Biochemist: What is the target?

Structural biologist: It is SdhE, an FAD assembly factor from Roseobacteraceae, possibly just one domain of the protein. The site in question is an almost entirely helical surface with both charged and nonpolar side chains. Every structure and outcome here is predicted, and none rests on measured binding.

Biochemist: The binder is a 118-residue nanobody, numbered sequentially along the chain, not by an antibody scheme.

The target sequence is: MSESLEIRRKRLLMRSMRRGIREMDLMLGSYAGRVVPLMTERELDAYEDLLAENDRDLYQWAMCPAEAPPRFRRLIEEISNTFREHVTCF

The starting nanobody is: QVQLVESGGGLVQPGGSLRLSCVDSRSIISGSIANWYRQAPGKERELVAALLSKSITRYADSVKGRFTISRDNAKNTVYLQMRDLKPEDTAVYYCNLFNVRTFEDSPWGQGTQVTVSS

Predicted structure:
Amino acid sequence: MSESLEIRRKRLLMRSMRRGIREMDLMLGSYAGRVVPLMTERELDAYEDLLAENDRDLYQWAMCPAEAPPRFRRLIEEISNTFREHVTCF
Amino acid sequence: QVQLVESGGGLVQPGGSLRLSCVDSRSIISGSIANWYRQAPGKERELVAALLSKSITRYADSVKGRFTISRDNAKNTVYLQMRDLKPEDTAVYYCNLFNVRTFEDSPWGQGTQVTVSS
């Protein structure tokens, strides 16, 4: 493996925290900060795929998880549930 | 001032159980991610359990199936139920609240010592 698991986790944390839009940084960064240290490699694979999607889609899916692609729905539901106090779906 | 007070530690034999408590005077546990960390002598503090929401918990592999994080909002208290304790669980345990809106961790408390030995 050319990248250690520890280095991969740090890289994915940075990608979560450095989206460039405050709402996205907070949503992804706070979720990733507590979950990525505990993810398996398989979970990291799925999370890395999610991070490759554009922020507009990610935000819309977090607001309405039923609209997320099936391959991302569980991750999106976790992210949304973490912030669920006032999430609405329109 | 934010003050977290951990309690419930002690000396226990291998295979034993303890329940740790963490009380927050601010009464904002429901709006924060609750976490338990531990630090053994000479080692870095490590995340052991996280309560992300009412239905989402995550655990370090070393404690999965033995530890359970929970909270009681009426008592403003976070718990860590530890079962089947092993010598390698010996550490000072700290709780932490992470505010998802401000991206800030609570200050560290004094922790509570857990010692597992025969």

What does S30N+L52N do to binding?

Structural biologist: It is predicted to impair it. Binder S30 in CDR1 and L52 in CDR2 both become asparagine, the latter trading a hydrophobic side chain for a polar one. Neither the start nor this variant settles into a reliable pose, so contacts offer no explanation.

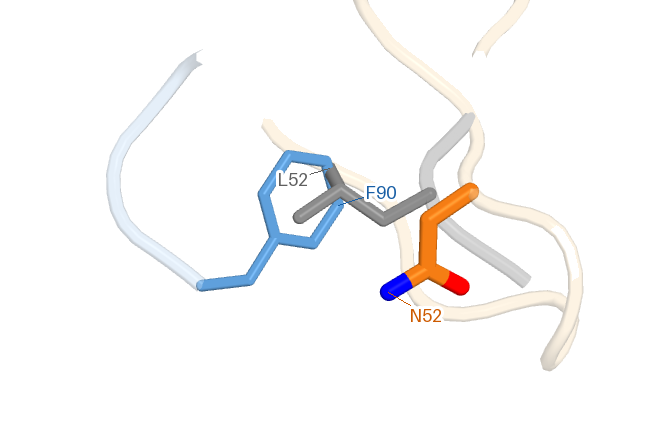
L52N near target F90, with the old binder laid onto the new pose; in close-ups the old side chain is gray, the new one orange and target residues blue. Only one of the repeated predictions is pictured each time, with dashes for its possible hydrogen bonds; the discussion ignores those that don't recur across predictions.

Biochemist: Does I56G+R58Y make the nanobody bind better?

Structural biologist: No, it is predicted to bind worse than the start. CDR2 loses a branched side chain and swaps a positive charge for an aromatic ring. The pose remains uncertain, and the pair alone cannot tell us which mutation matters.

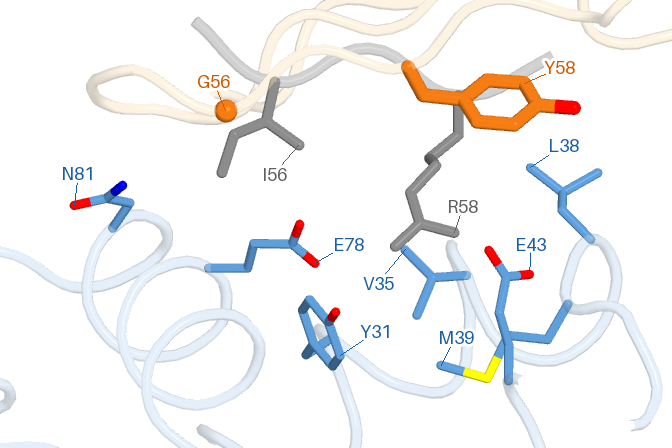
I56G+R58Y with target Y31, V35, L38, M39, E43, E78 and N81.

Biochemist: Would R58Y by itself be worth keeping?

Structural biologist: No, predicted binding declines. Replacing this arginine is therefore unfavorable even with binder I56 intact, though there is no dependable pose to show why.

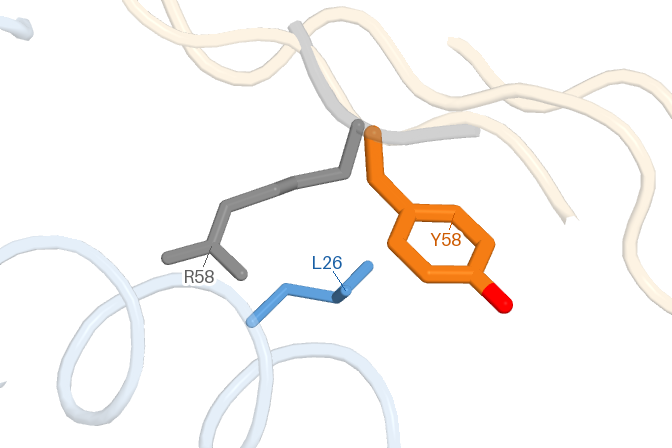
R58Y near target L26, with the old binder laid onto the new pose.

Biochemist: Is R58D a stronger or a weaker candidate?

Structural biologist: Weaker, the prediction suggests. Aspartate shortens the side chain and reverses its charge. Two very different replacements fall short, hinting that arginine supplies something useful, but the nanobody still cannot be placed with confidence.

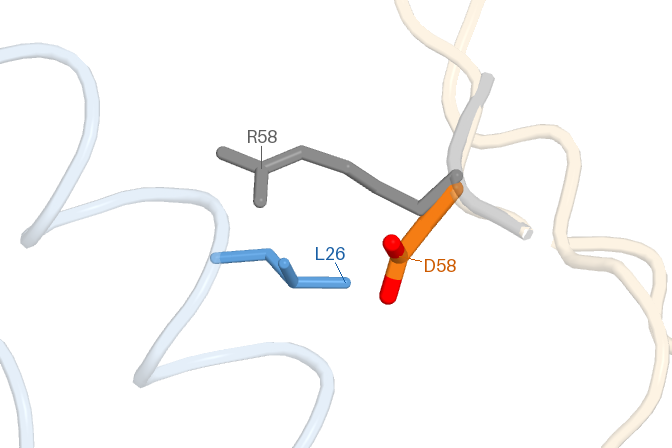
R58D near target L26, with the old binder laid onto the new pose.

Biochemist: How would you tag S30V+N35R: better, worse or a tie?

Structural biologist: Worse, as computed. Two small polar CDR1 residues give way to a hydrophobic valine and a long, charged arginine. With the pose unresolved, I cannot attribute the decline to either.

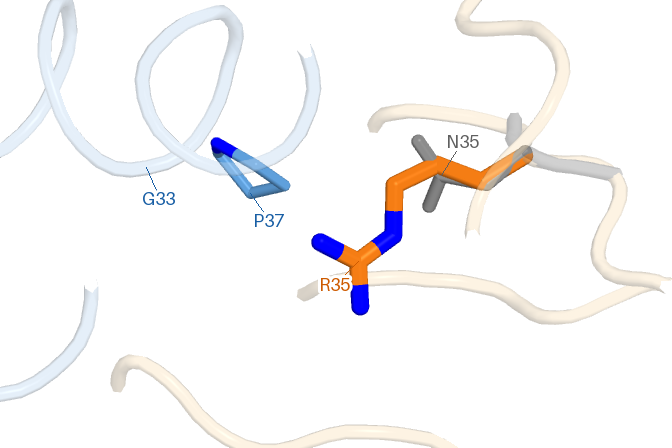
N35R near target G33 and P37, with the old binder laid onto the new pose.

Biochemist: What is the effect of I33D?

Structural biologist: It leaves predicted binding about unchanged. An acid replaces a hydrophobic CDR1 residue, but a tie between two designs without a defined interface says little about that position. The start remains the running best.

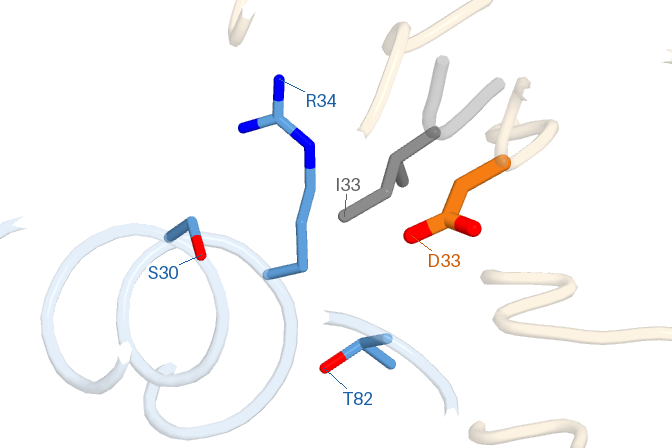
I33D with target S30, R34 and T82.

Biochemist: Does F98W improve binding?

Structural biologist: Yes, predicted binding rises sharply, and a well-defined pose appears. The CDR3 tryptophan lies against target M17, S30, G33 and R34. Glycine has no side chain, so G33 leaves room for a broad ring to approach the helix, while methionine and the arginine stem offer nonpolar surface. The larger indole probably covers this patch better than phenylalanine can. This becomes the running best.

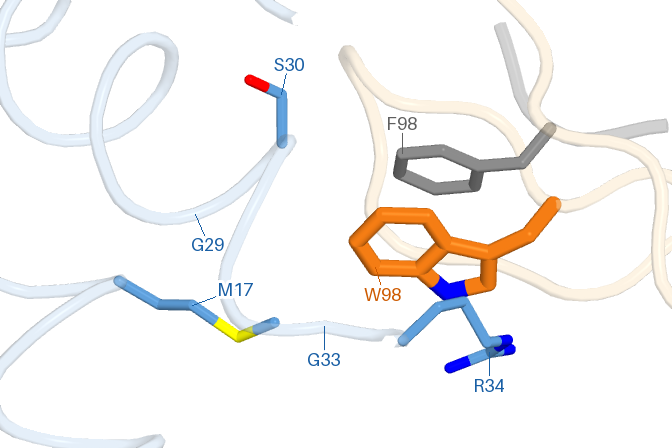
F98W with target M17, G29, S30, G33 and R34.

Biochemist: If we add I56H to that, is it worth keeping?

Structural biologist: No, modelled binding falls. Binder I56 rests against target E78 and N81; histidine keeps those contacts and adds a hydrogen bond to N81. Elsewhere, binder I33 meets target H86, and binder R58 gains a hydrogen bond to target Y31 and a salt bridge with E43. These gains do not explain the decline, and they show that added contacts need not mean a better design.

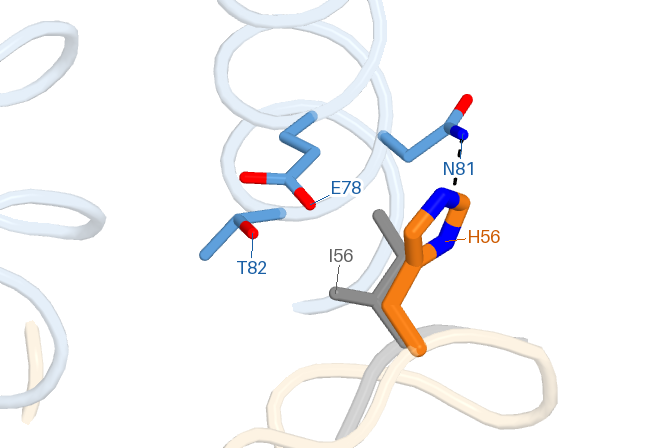
I56H with target E78, N81 and T82.

Biochemist: Would Y59L be stronger or weaker?

Structural biologist: Neither; it is predicted to be about equivalent. Binder Y59 in CDR2 only grazes target L38, and leucine does the same. The ring seems to contribute little at this edge of the interface.

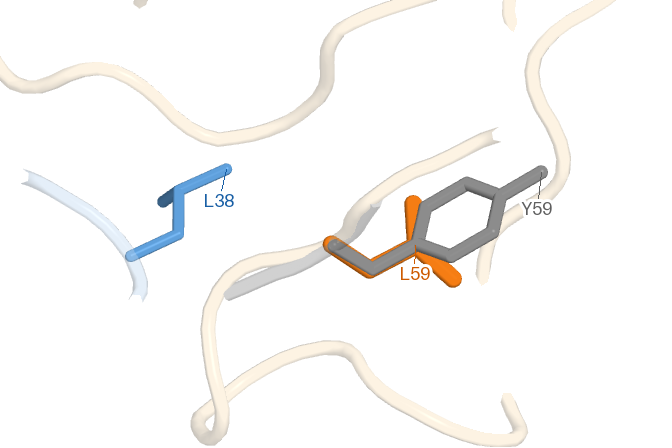
Y59L with target L38.

Biochemist: And which tag does Y59F get?

Structural biologist: A predicted tie. Removing just the hydroxyl leaves the same glancing contact with target L38, again suggesting a tolerant position. The running best still carries only F98W.

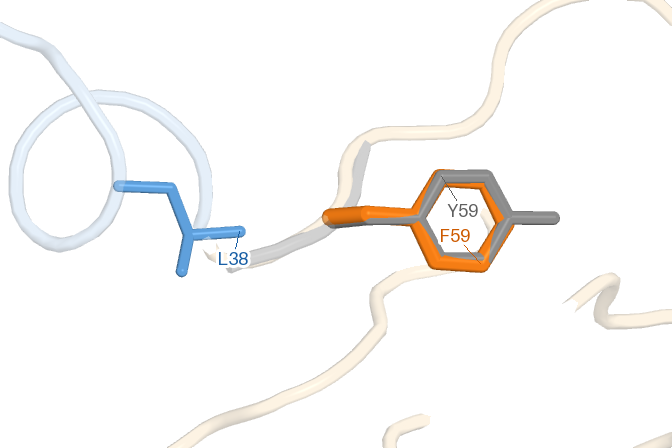
Y59F with target L38.

Biochemist: What does S53T+I56S do?

Structural biologist: It greatly impairs predicted binding, and the pose shifts. In CDR2, S53 lies against target E85, whereas threonine hydrogen-bonds to the backbone of N81 and T82. Serine at 56 replaces packing against target E78 and N81 with a hydrogen bond to E78.

Binder I33, L47 and L52 find new contacts, but binder N35 loses its packing against target R34, Y37 its hydrogen bond to R34, and L52 its backbone hydrogen bond to target H86. Those losses may outweigh the new bonds, though neither mutation can be singled out.

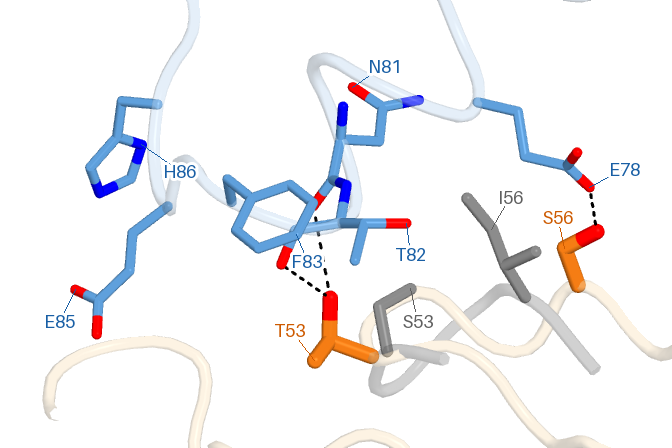
S53T+I56S with target E78, N81, T82, F83, E85 and H86.

Biochemist: Does A50V+I56S bind better than the running best?

Structural biologist: Yes, predicted binding goes up. In CDR2, A50 hardly reaches target R34, while valine sits against it, plausibly filling space beside the arginine stem. Serine at 56 only brushes target E78 and N81.

Binder I33 moves from target R34 to H86, S53 meets target N81, and R58 hydrogen-bonds to target Y31, while W98 loses contact with target S30. The credit belongs to the pair, and both mutations join the running best.

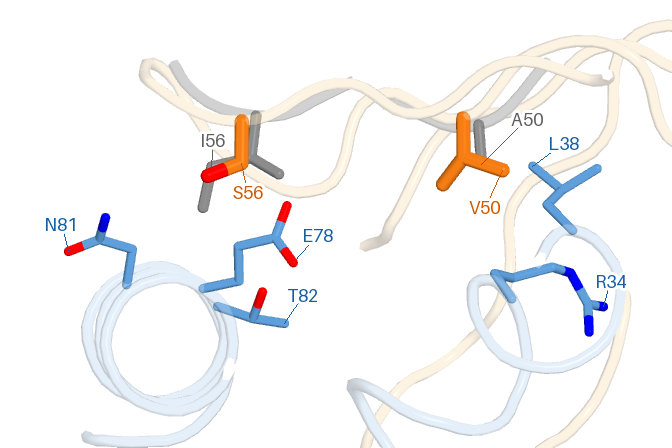
A50V+I56S with target R34, L38, E78, N81 and T82.

Biochemist: Would I33E+K54R be worth adopting?

Structural biologist: No, computed binding declines. Binder I33 leans on target H86, but glutamate only skims S30, R34, T82 and H86. In CDR2, arginine keeps the backbone hydrogen bond that K54 makes to target E85 and also lies against that residue.

Binder W98 regains target S30, but Y37 loses its bond to target R34, and S53 and F103 lose contact with target N81 and L26, respectively. Looser packing may be responsible, but the two mutations are not separated.

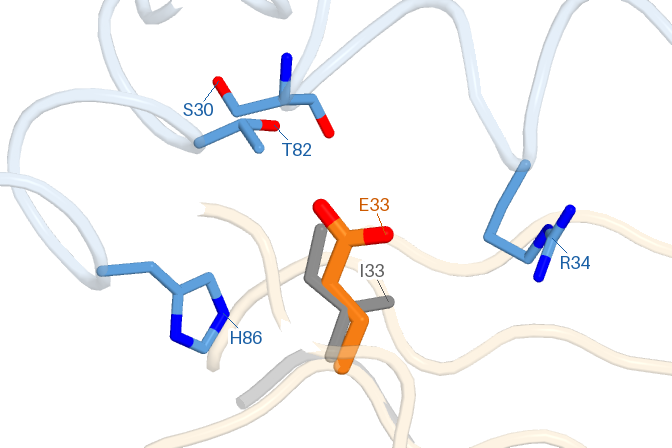
I33E with target S30, R34, T82 and H86.

Biochemist: Is S32G+S53T a stronger or a weaker candidate?

Structural biologist: Stronger, by prediction, and it becomes the running best. Position 32 in CDR1 makes only light contact with target H86, as serine or glycine. Threonine at 53 extends the serine's contact with target N81 to T82 and E85. Binder L52 also reaches T82, while R58 loses contact with target V35.

The added methyl may improve the fit, and glycine may let CDR1 relax. Since S53T also features in a much poorer variant, its value may depend on the surrounding residues.

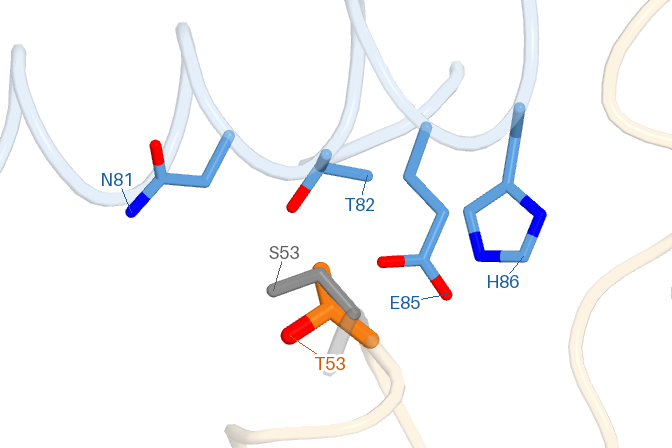
S53T with target N81, T82, E85 and H86.

Biochemist: Better, worse or a tie for K54S+R58V?

Structural biologist: Far worse in the prediction, and the pose is no longer reliable. In the running best, K54 lies along target E85 and hydrogen-bonds to it through the backbone. R58 forms salt bridges with target E43 and E78 and a hydrogen bond to Y31. Short, neutral side chains cannot complement those acids, a likely cause. That fits the earlier R58 results, although both mutations may contribute here.

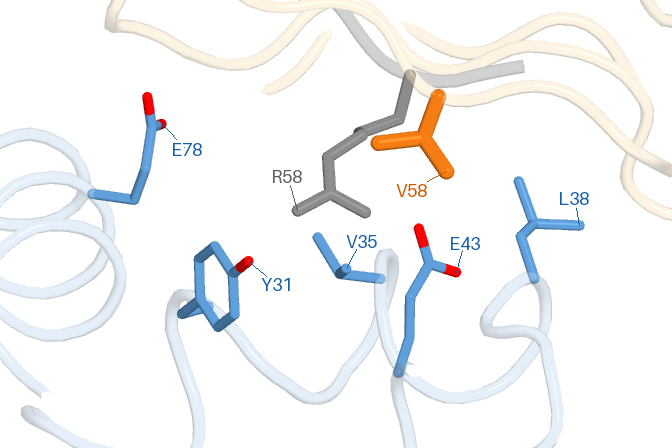
R58V with target Y31, V35, L38, E43 and E78.

Biochemist: What happens to binding with G31R+K54S?

Structural biologist: It is predicted to suffer badly, with a shift in pose. Binder G31 in CDR1 has no consistent target contact, and arginine there only grazes target E85. Serine at 54 loses the lysine's hold on E85 and just brushes N81 and T82.

Binder I33, V50 and T53 gain contacts, but I33 leaves target H86, and N35 and Y37 let go of target R34. Both K54S variants fare badly, suggesting that the lysine matters, though neither isolates it.

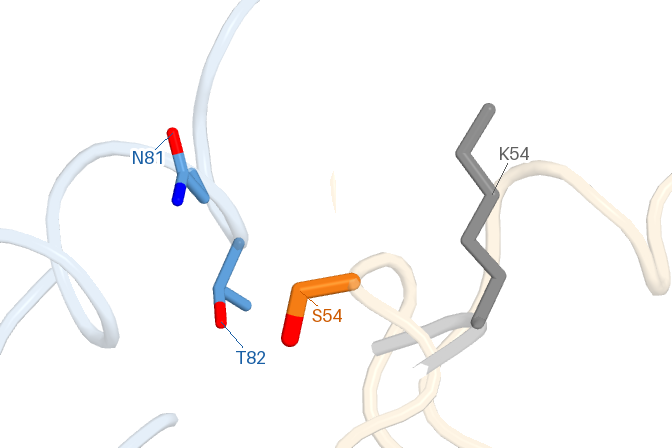
K54S near target N81 and T82, with the old binder laid onto the new pose.

Biochemist: Which design is best overall?

Structural biologist: The one carrying S32G+A50V+S53T+I56S+F98W. It is predicted to bind far better than the start, with a confidently modelled interface.

Its sequence is: QVQLVESGGGLVQPGGSLRLSCVDSRSIISGGIANWYRQAPGKERELVAVLLTKSSTRYADSVKGRFTISRDNAKNTVYLQMRDLKPEDTAVYYCNLWNVRTFEDSPWGQGTQVTVSS

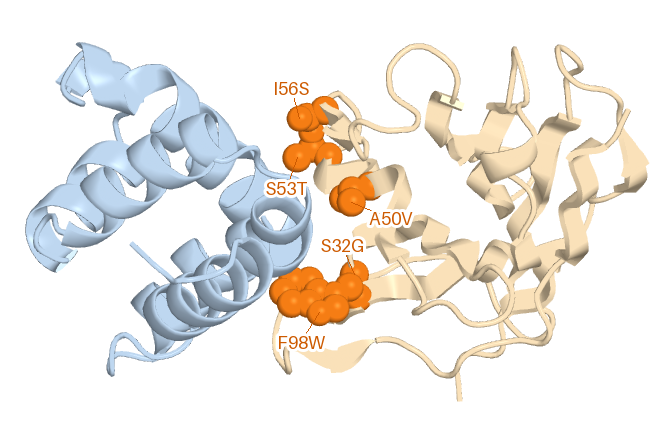
The whole final complex, with the target pale blue, the binder pale orange and side chains that differ from the start as orange spheres.

Biochemist: So what does this target want from a binder?

Structural biologist: The predictions most clearly favor tryptophan at binder position 98, over the target patch around M17, G29, S30, G33 and R34. Nearby, binder F103 covers target M17, L26 and G29, and V100 meets S30, H86 and V87. They also favor surrounding target R34, with packing from binder N35, L47 and V50, a hydrogen bond from Y37 and a salt bridge from D105.

In CDR2, they favor arginine at 58 for target Y31, E43 and E78, and probably a long, basic side chain at 54 beside E85. Hydrophobic L52 spans target Y31, V35, E78 and T82, while threonine at 53 and serine at 56 suit this particular combination. In CDR1, isoleucine at 33 rests on target H86.

Binder position 59 accepts leucine or phenylalanine without benefit. Binder E44 and R101 lie near like charges, target E6 and R22, but no variant probes them, and R101 also makes hydrogen bonds. The predictions argue against replacing R58, shortening K54, placing histidine at 56, or gaining new polar contacts at the expense of the hold on target R34 and H86.